Client: An exposed tyrosine sits on one strand of my target, the bacterial small ribosomal subunit protein uS17, and my nanobody is designed to cover it.

The target sequence: MNQPAQVDPAASNPAGASSSVASDGVRGGIRKRVVGIVESDKMQKTRVVSVTEQRRHPKYGKYLKRTQTFHVHDEKNESKAGDRVLIIETRPLSRTKRWRLMQVLERAL

The starting nanobody: QVQLVESGGGSVQAGGSLRLSCAASGQRFGPLAMGWFRQAPGKEREGVAALTRGLGNTYYADSVKGRFTVSLDNAKNTVYLQMNSLKPEDTALYYCAANNWQSDELLDPEVYDYWGQGTQVTVSA

Predicted complex (target, then binder):
Amino acid sequence: MNQPAQVDPAASNPAGASSSVASDGVRGGIRKRVVGIVESDKMQKTRVVSVTEQRRHPKYGKYLKRTQTFHVHDEKNESKAGDRVLIIETRPLSRTKRWRLMQVLERAL
Amino acid sequence: QVQLVESGGGSVQAGGSLRLSCAASGQRFGPLAMGWFRQAPGKEREGVAALTRGLGNTYYADSVKGRFTVSLDNAKNTVYLQMNSLKPEDTALYYCAANNWQSDELLDPEVYDYWGQGTQVTVSA
Repeated sequence: MNQPAQVDPAASNPAGASSSVASDGVRGGIRKRVVGIVESDKMQKTRVVSVTEQRRHPKYGKYLKRTQTFHVHDEKNESKAGDRVLIIETRPLSRTKRWRLMQVLERAL
Repeated sequence: QVQLVESGGGSVQAGGSLRLSCAASGQRFGPLAMGWFRQAPGKEREGVAALTRGLGNTYYADSVKGRFTVSLDNAKNTVYLQMNSLKPEDTALYYCAANNWQSDELLDPEVYDYWGQGTQVTVSA
């Protein structure tokens, strides 16, 4: 029932080119990884995660903060609201889910 | 509100080693980014080394690559700077800095919201 390798290798990932290789979510490239805070854990296997990044404005040269929210797949419902989590960009899992949970870094409780 | 306390500075002869420590406190989660900066008299503050929590990335100024190592003890919420093969040019006031946001420019002091008071490192010829 618990098959970490099948869950971990993204065997359910629509690897596109007919390949179900475990690294298909990262085949040929590097998936973006970001750290965020779980804002909502109301849905099964889905979390709303806010991510704030600080980037230098290309024209004005000063740093600006941008906050985005993402729908994140959490297969095991392991993260809870308030947790700091590491998420990784993945192939589309649904219309709105483009990210999955990699790790809970710090628990709110 | 993050409080940063540096320690480990001192005087050594060229070729020697020092290890700086920076303990972070004052917030529930550890800072996402932590870095070391230095400022010699008459010069601008410059980035030395930095890392991000969770992502595993480390960053070094070219002038210290291969001699300095930044590391993190998550349990103690403490970042270290191991400085080997020290040179007189490394003499400076060393600062710890921290930030709660992701950035591509972790050696830029403008990225950091929180700063320690600094610890002096003096390297004699």

Consultant: All structures and binding effects here come from computer prediction rather than laboratory tests. Numbering is sequential along each chain, not by an antibody scheme, and every swap is in the binder. That tyrosine is target Tyr63, against which the binder's CDR3 loop packs. CDR1 lies by target Ile37, Arg84 and Glu106, and CDR2 by target Arg33 and Val35. Your starting design is the current lead.

Client: Do Gln102 to Met and Glu105 to Trp make it stick better?

Consultant: No, predicted binding stays roughly level, so the lead stands. In CDR3, Met102 loses glutamine's hydrogen bond to the target Val35 backbone but packs against that residue and adds a backbone bond to target Thr52. Trp105 rests on target Tyr63, as glutamate did. The pose shifts, and gains and losses may cancel.

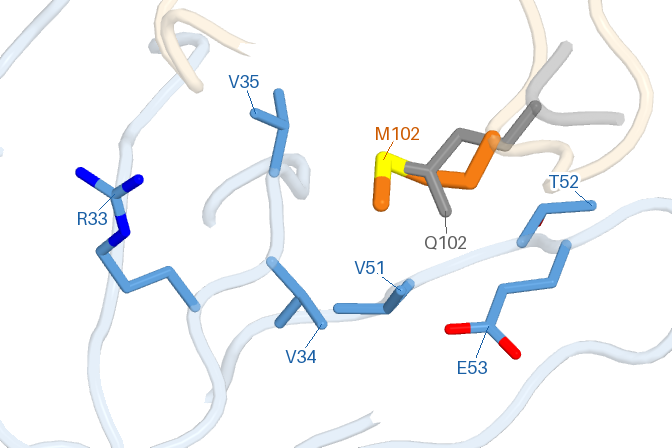
Gln102 to Met near target Val34, Val35, Thr52 and Glu53, with the old side chain gray, the new orange and target residues blue. Only one of the repeated predictions is pictured each time, with dashes for its possible hydrogen bonds; the text goes by what most predictions agree on, which may be fewer bonds.

Client: Claim: Arg53 to Tyr with Asp104 to Leu beats the current lead. Agree?

Consultant: Disagree; it is predicted to bind far worse, with no reliable pose. CDR2's Arg53 sat near the like-charged target Arg84, and CDR3's Asp104 only grazed target Gln54. Those contacts don't explain the drop.

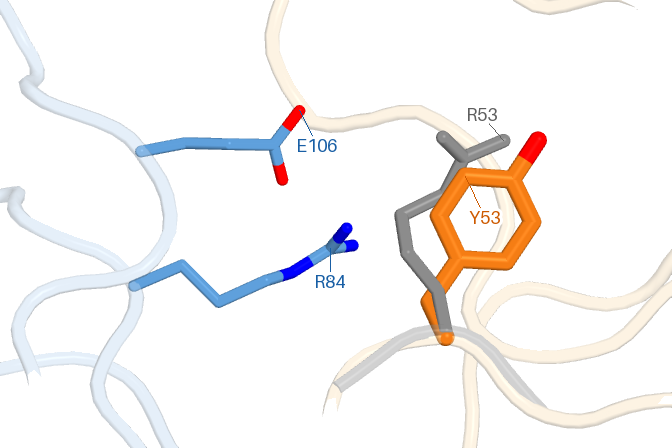
Arg53 to Tyr, overlaid on the earlier pose, near target Arg84 and Glu106.

Client: Would Thr52 to Ile with Asn57 to Ser bind better or worse?

Consultant: Better, by prediction, and this becomes the current lead. Neither CDR2 position touches the target consistently, before or after, so contacts offer no explanation. An effect on loop shape is possible.

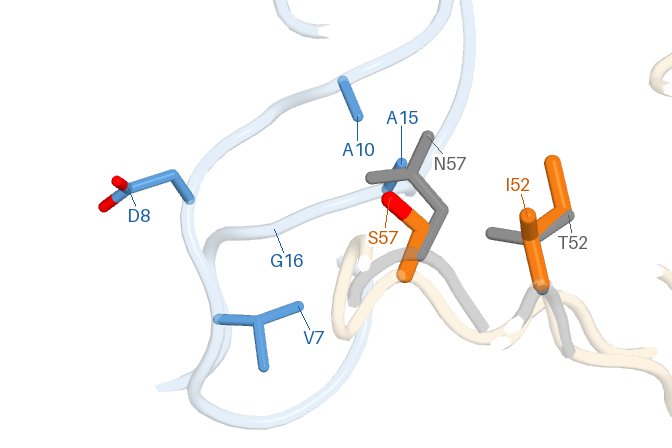
Thr52 to Ile and Asn57 to Ser, with the old binder overlaid on the new pose, and target Val7, Asp8 and Ala15.

Client: Do Gly30 to Ala and Tyr59 to Phe improve binding?

Consultant: No, modelled binding is far worse, and the pose becomes uncertain. CDR1's Gly30 hydrogen-bonded through its backbone to target Arg84 and Glu106, while CDR2's Tyr59 had no lasting contact. Either swap could be responsible.

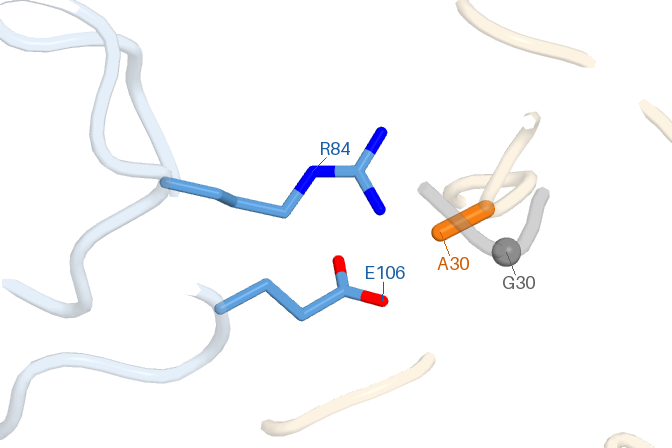
Gly30 to Ala, overlaid on the earlier pose, near target Arg84 and Glu106.

Client: Claim: Leu55 to Ile with Ser57 to Tyr makes a better binder.

Consultant: Disagree; the prediction is about equal, so we keep the lead. Ile55 packs against target Arg33, Val34 and Val35 just as leucine did, plausibly because it is equally large and hydrophobic. Tyr57 merely brushes target Val7.

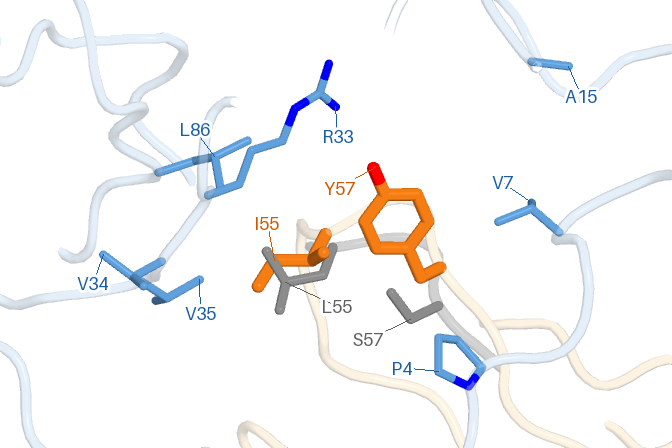
Leu55 to Ile and Ser57 to Tyr, with target Val7, Arg33, Val34 and Val35.

Client: Better or worse with Gln102 to Asn and Val111 to Trp?

Consultant: Far worse, as computed. Asn102 keeps its bonds to the target backbone and adds more at target Thr52, and CDR3's Trp111 still lies on target Tyr63. Binder Leu55, however, slides from target Val35 to Leu86. That may matter, but extra hydrogen bonds evidently guarantee nothing.

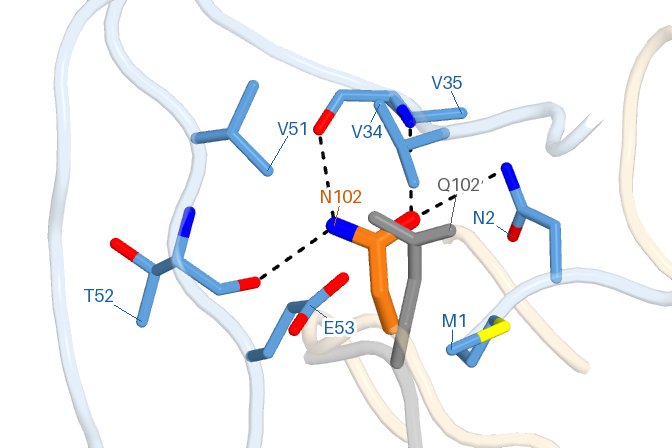
Gln102 to Asn near target Val34, Val35 and Thr52.

Client: Do Leu32 to Gly and Tyr59 to Leu tighten the grip?

Consultant: No, predicted binding falls sharply, and no dependable pose emerges. CDR1's Leu32 packed against target Val35, and glycine has no side chain to do that. Replacing Tyr59 might also disturb the binder itself.

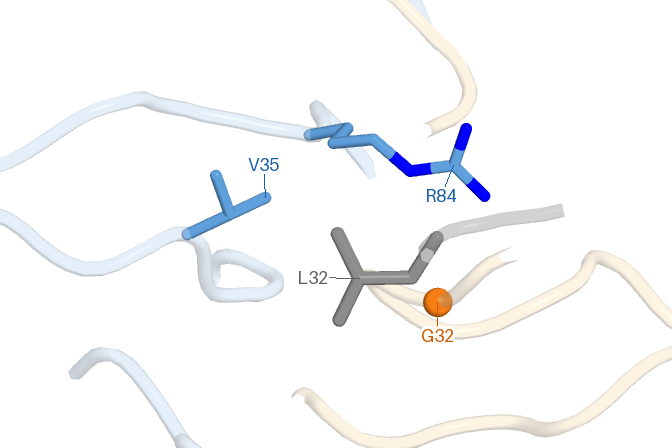
Leu32 to Gly near target Val35 and Arg84.

Client: Claim: Phe29 to Ser with Gly30 to Arg beats the current lead.

Consultant: Disagree; expected binding is far worse. CDR1's Phe29 spread across target Ile37, Arg84, Glu106 and Arg107, whereas little Ser29 hardly reaches Glu106. Arg30 keeps a backbone bond to target Arg84 and leans on Glu106, but the pose moves. Losing the ring is a likely cost.

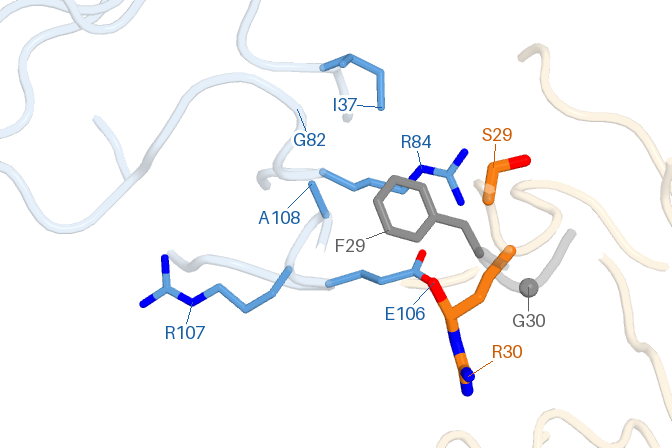
Phe29 to Ser and Gly30 to Arg near target Ile37, Arg84, Glu106 and Arg107.

Client: Would Gly54 to Tyr with Trp101 to Asp bind better or worse?

Consultant: Better in the prediction, making this the current lead. In CDR2, glycine hardly met the target, while Tyr54 packs against target Val35, Leu105 and Glu106 and hydrogen-bonds to Glu106. Its ring and hydroxyl seem suited to that mixed surface. In CDR3, Asp101 keeps tryptophan's contacts with target Thr52 and Lys65 and adds a salt bridge to the lysine. Binder Leu55 also gains a backbone bond to target Arg33. Either swap, or both, could carry the gain.

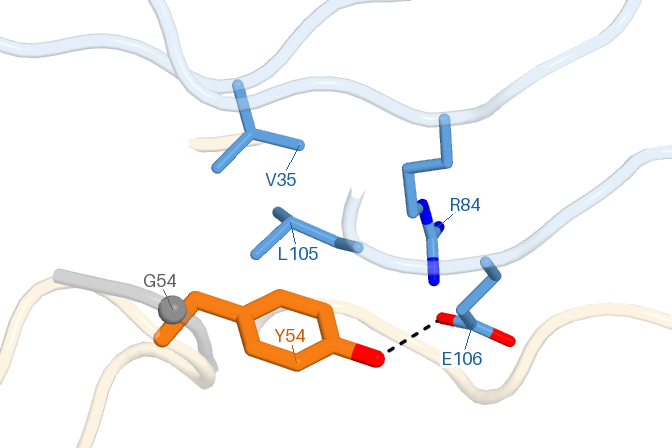
Gly54 to Tyr near target Val35, Leu105 and Glu106.

Client: Do Asp101 to His and Glu105 to Leu help it stick?

Consultant: No, modelled binding is worse. His101 still touches target Thr52 and Lys65 but forms no salt bridge, Leu105 stays on target Tyr63, and the pose shifts. Removing two negative charges near a basic surface may hurt.

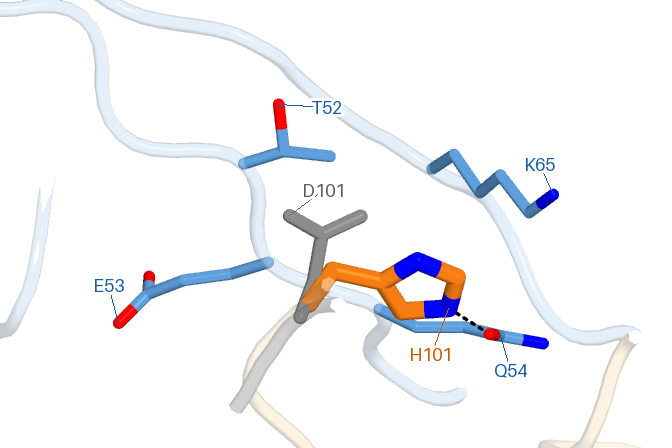
Asp101 to His, with the old binder overlaid on the new pose, near target Thr52 and Lys65.

Client: Claim: Leu55 to Val with Ser103 to Tyr is the stronger binder.

Consultant: Disagree; it is predicted to be far weaker. Val55 loses the backbone bond to target Arg33 and only skims Arg33, Val35 and Leu86. CDR3's Tyr103 packs on target Gln54, which serine scarcely touched. Since isoleucine was tolerated at 55, valine may be too short.

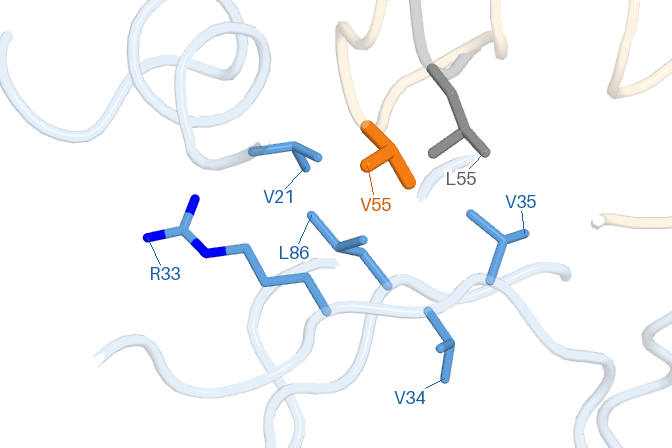
Leu55 to Val near target Arg33, Val34, Val35 and Leu86.

Client: Better or worse with Phe29 to Val and Leu55 to Asn?

Consultant: Far worse, by prediction. Val29 touches target Glu106 and Ala108 but loses Ile37 and Arg84, and polar Asn55 makes no stable contact. Binder Arg53 gains a salt bridge to target Glu106, but Tyr54 loses its bond there. Two packing anchors appear to weaken together.

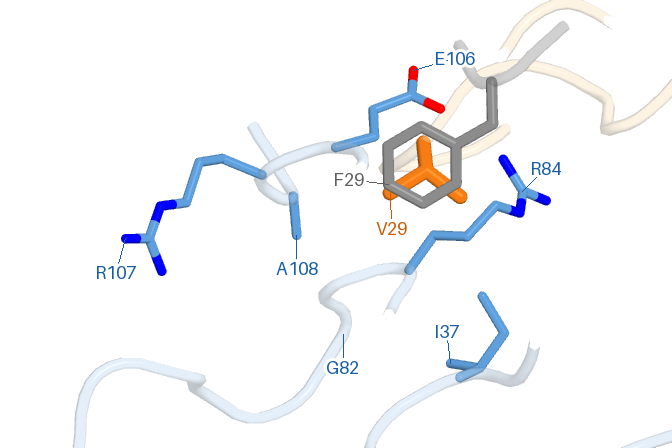
Phe29 to Val near target Ile37, Arg84, Glu106 and Ala108.

Client: Do Phe29 to Tyr and Tyr54 to Leu improve binding?

Consultant: No, computed binding is far worse. Tyr29 keeps most of phenylalanine's packing and bonds to the target Gly82 backbone. Leu54 loses target Val35 and the hydrogen bond to Glu106, and binder Leu55 leaves target Arg33 as the pose shifts. The damage seems centred on CDR2.

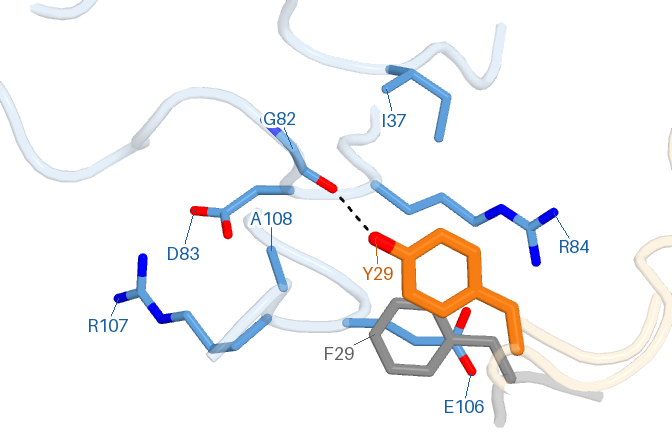
Phe29 to Tyr, with the old binder overlaid on the new pose, near target Ile37, Gly82, Arg84 and Glu106.

Client: Claim: Leu32 to Gly with Tyr54 to Met outperforms the current lead.

Consultant: Disagree; predicted binding is far worse, without a trustworthy pose. Both original side chains packed against target Val35. Glycine cannot, and methionine lacks the hydroxyl to bond with target Glu106, so both swaps plausibly contribute.

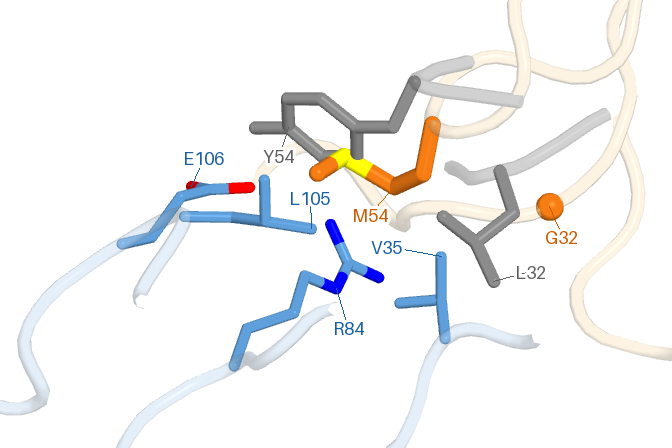
Leu32 to Gly and Tyr54 to Met, overlaid on the earlier pose, near target Val35, Arg84, Leu105 and Glu106.

Client: Would Arg28 to Lys with Leu32 to Arg bind better or worse?

Consultant: Far worse, as modelled. CDR1's Lys28 preserves arginine's packing and bond to the target Ala108 backbone. Arg32 abandons target Val35 and only grazes Arg84, while binder Leu55 loses target Arg33 in a shifted pose. A positive charge probably suits this spot poorly, between a valine and another arginine.

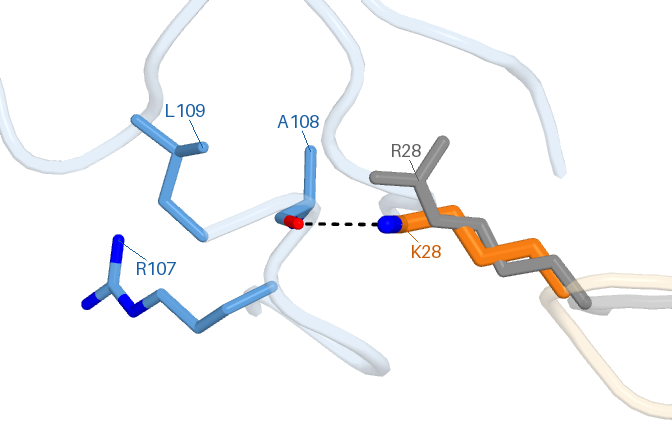
Arg28 to Lys near target Arg107, Ala108 and Leu109.

Client: Do Asn99 to Glu and Asp101 to Tyr make it stick better?

Consultant: No, expected binding is about the same, and the lead stays. CDR3's Glu99 keeps the hydrogen bond to target Gln54 and adds packing there. Tyr101 contacts target Thr52 and Lys65 without the salt bridge, so that bridge looks dispensable, at least with a new acid nearby.

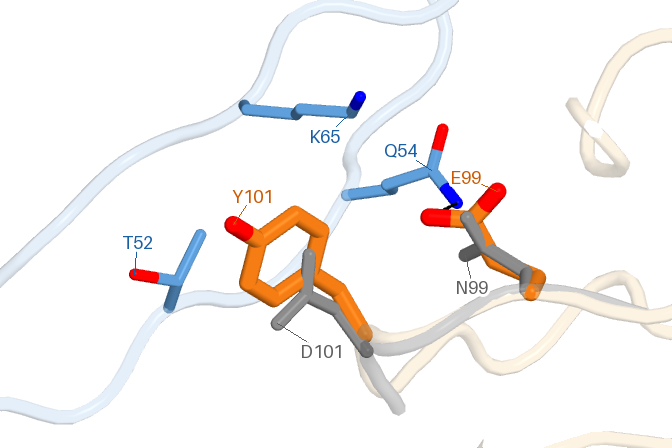
Asn99 to Glu and Asp101 to Tyr, with the old binder overlaid on the new pose, near target Thr52, Gln54 and Lys65.

Client: Claim: Phe29 to His with Gly30 to Lys beats the current lead.

Consultant: Agree, it is predicted to bind better and takes the lead. The pose shifts, with His29 keeping a ring against target Ile37, Arg84 and Glu106 while adding hydrogen bonds to Glu106 and the Gly82 backbone. Lys30 packs against target Glu106 and bonds through its backbone to both Arg84 and Glu106, where glycine held only Arg84. A polar ring and a positive neighbour plausibly suit that glutamate, though their contributions can't be separated.

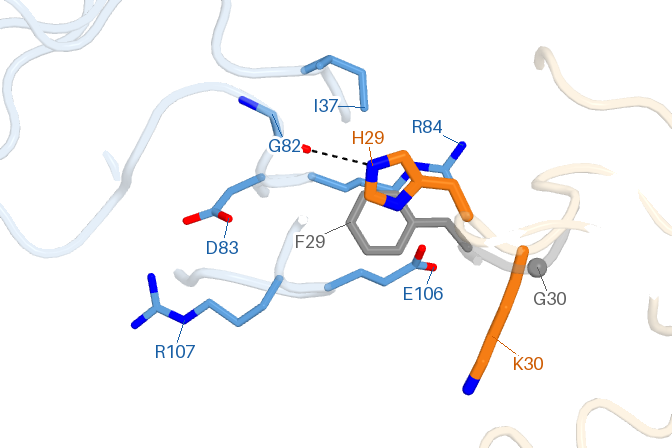
Phe29 to His and Gly30 to Lys, with the old binder overlaid on the new pose, near target Ile37, Gly82, Arg84 and Glu106.

Client: Which design is best overall?

Consultant: That one, carrying Phe29 to His, Gly30 to Lys, Thr52 to Ile, Gly54 to Tyr, Asn57 to Ser and Trp101 to Asp. It is predicted to bind far better than the start, with a confidently modelled interface.

Its sequence: QVQLVESGGGSVQAGGSLRLSCAASGQRHKPLAMGWFRQAPGKEREGVAALIRYLGSTYYADSVKGRFTVSLDNAKNTVYLQMNSLKPEDTALYYCAANNDQSDELLDPEVYDYWGQGTQVTVSA

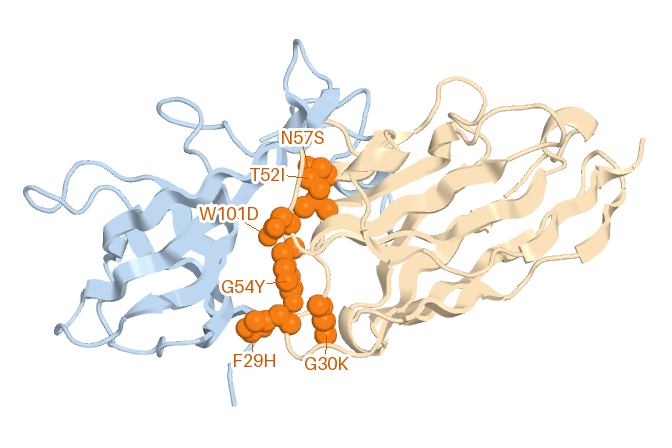
The whole final complex, with the target pale blue, the binder pale orange and side chains that differ from the start as orange spheres.

Client: So what does this target want from a binder?

Consultant: Around target Ile37, Arg84 and Glu106, the predictions favor a ring at binder position 29, best seen as histidine paired with Lys30. Binder Arg28 holds the target Ala108 backbone. Around target Val35, they favor Leu32, Tyr54 with its hydrogen bond to target Glu106, and leucine or isoleucine at 55.

In CDR3, the favored design hydrogen-bonds to target Gln54 through Asn99, Gln102 and Ser103, pairs Asp104 and Asp108 with target Arg55 and Arg56, and covers target Tyr63 with Asp108, Glu110 and Val111. Position 101 looks more flexible, and its salt bridge is absent from the final model.

Because swaps came in pairs, single-position preferences remain inferences. Still, the predictions argue against small side chains at 29, glycine or arginine at 32, leucine or methionine at 54, and short or polar residues at 55. They also suggest caution in replacing Arg53, Tyr59 or Asp104.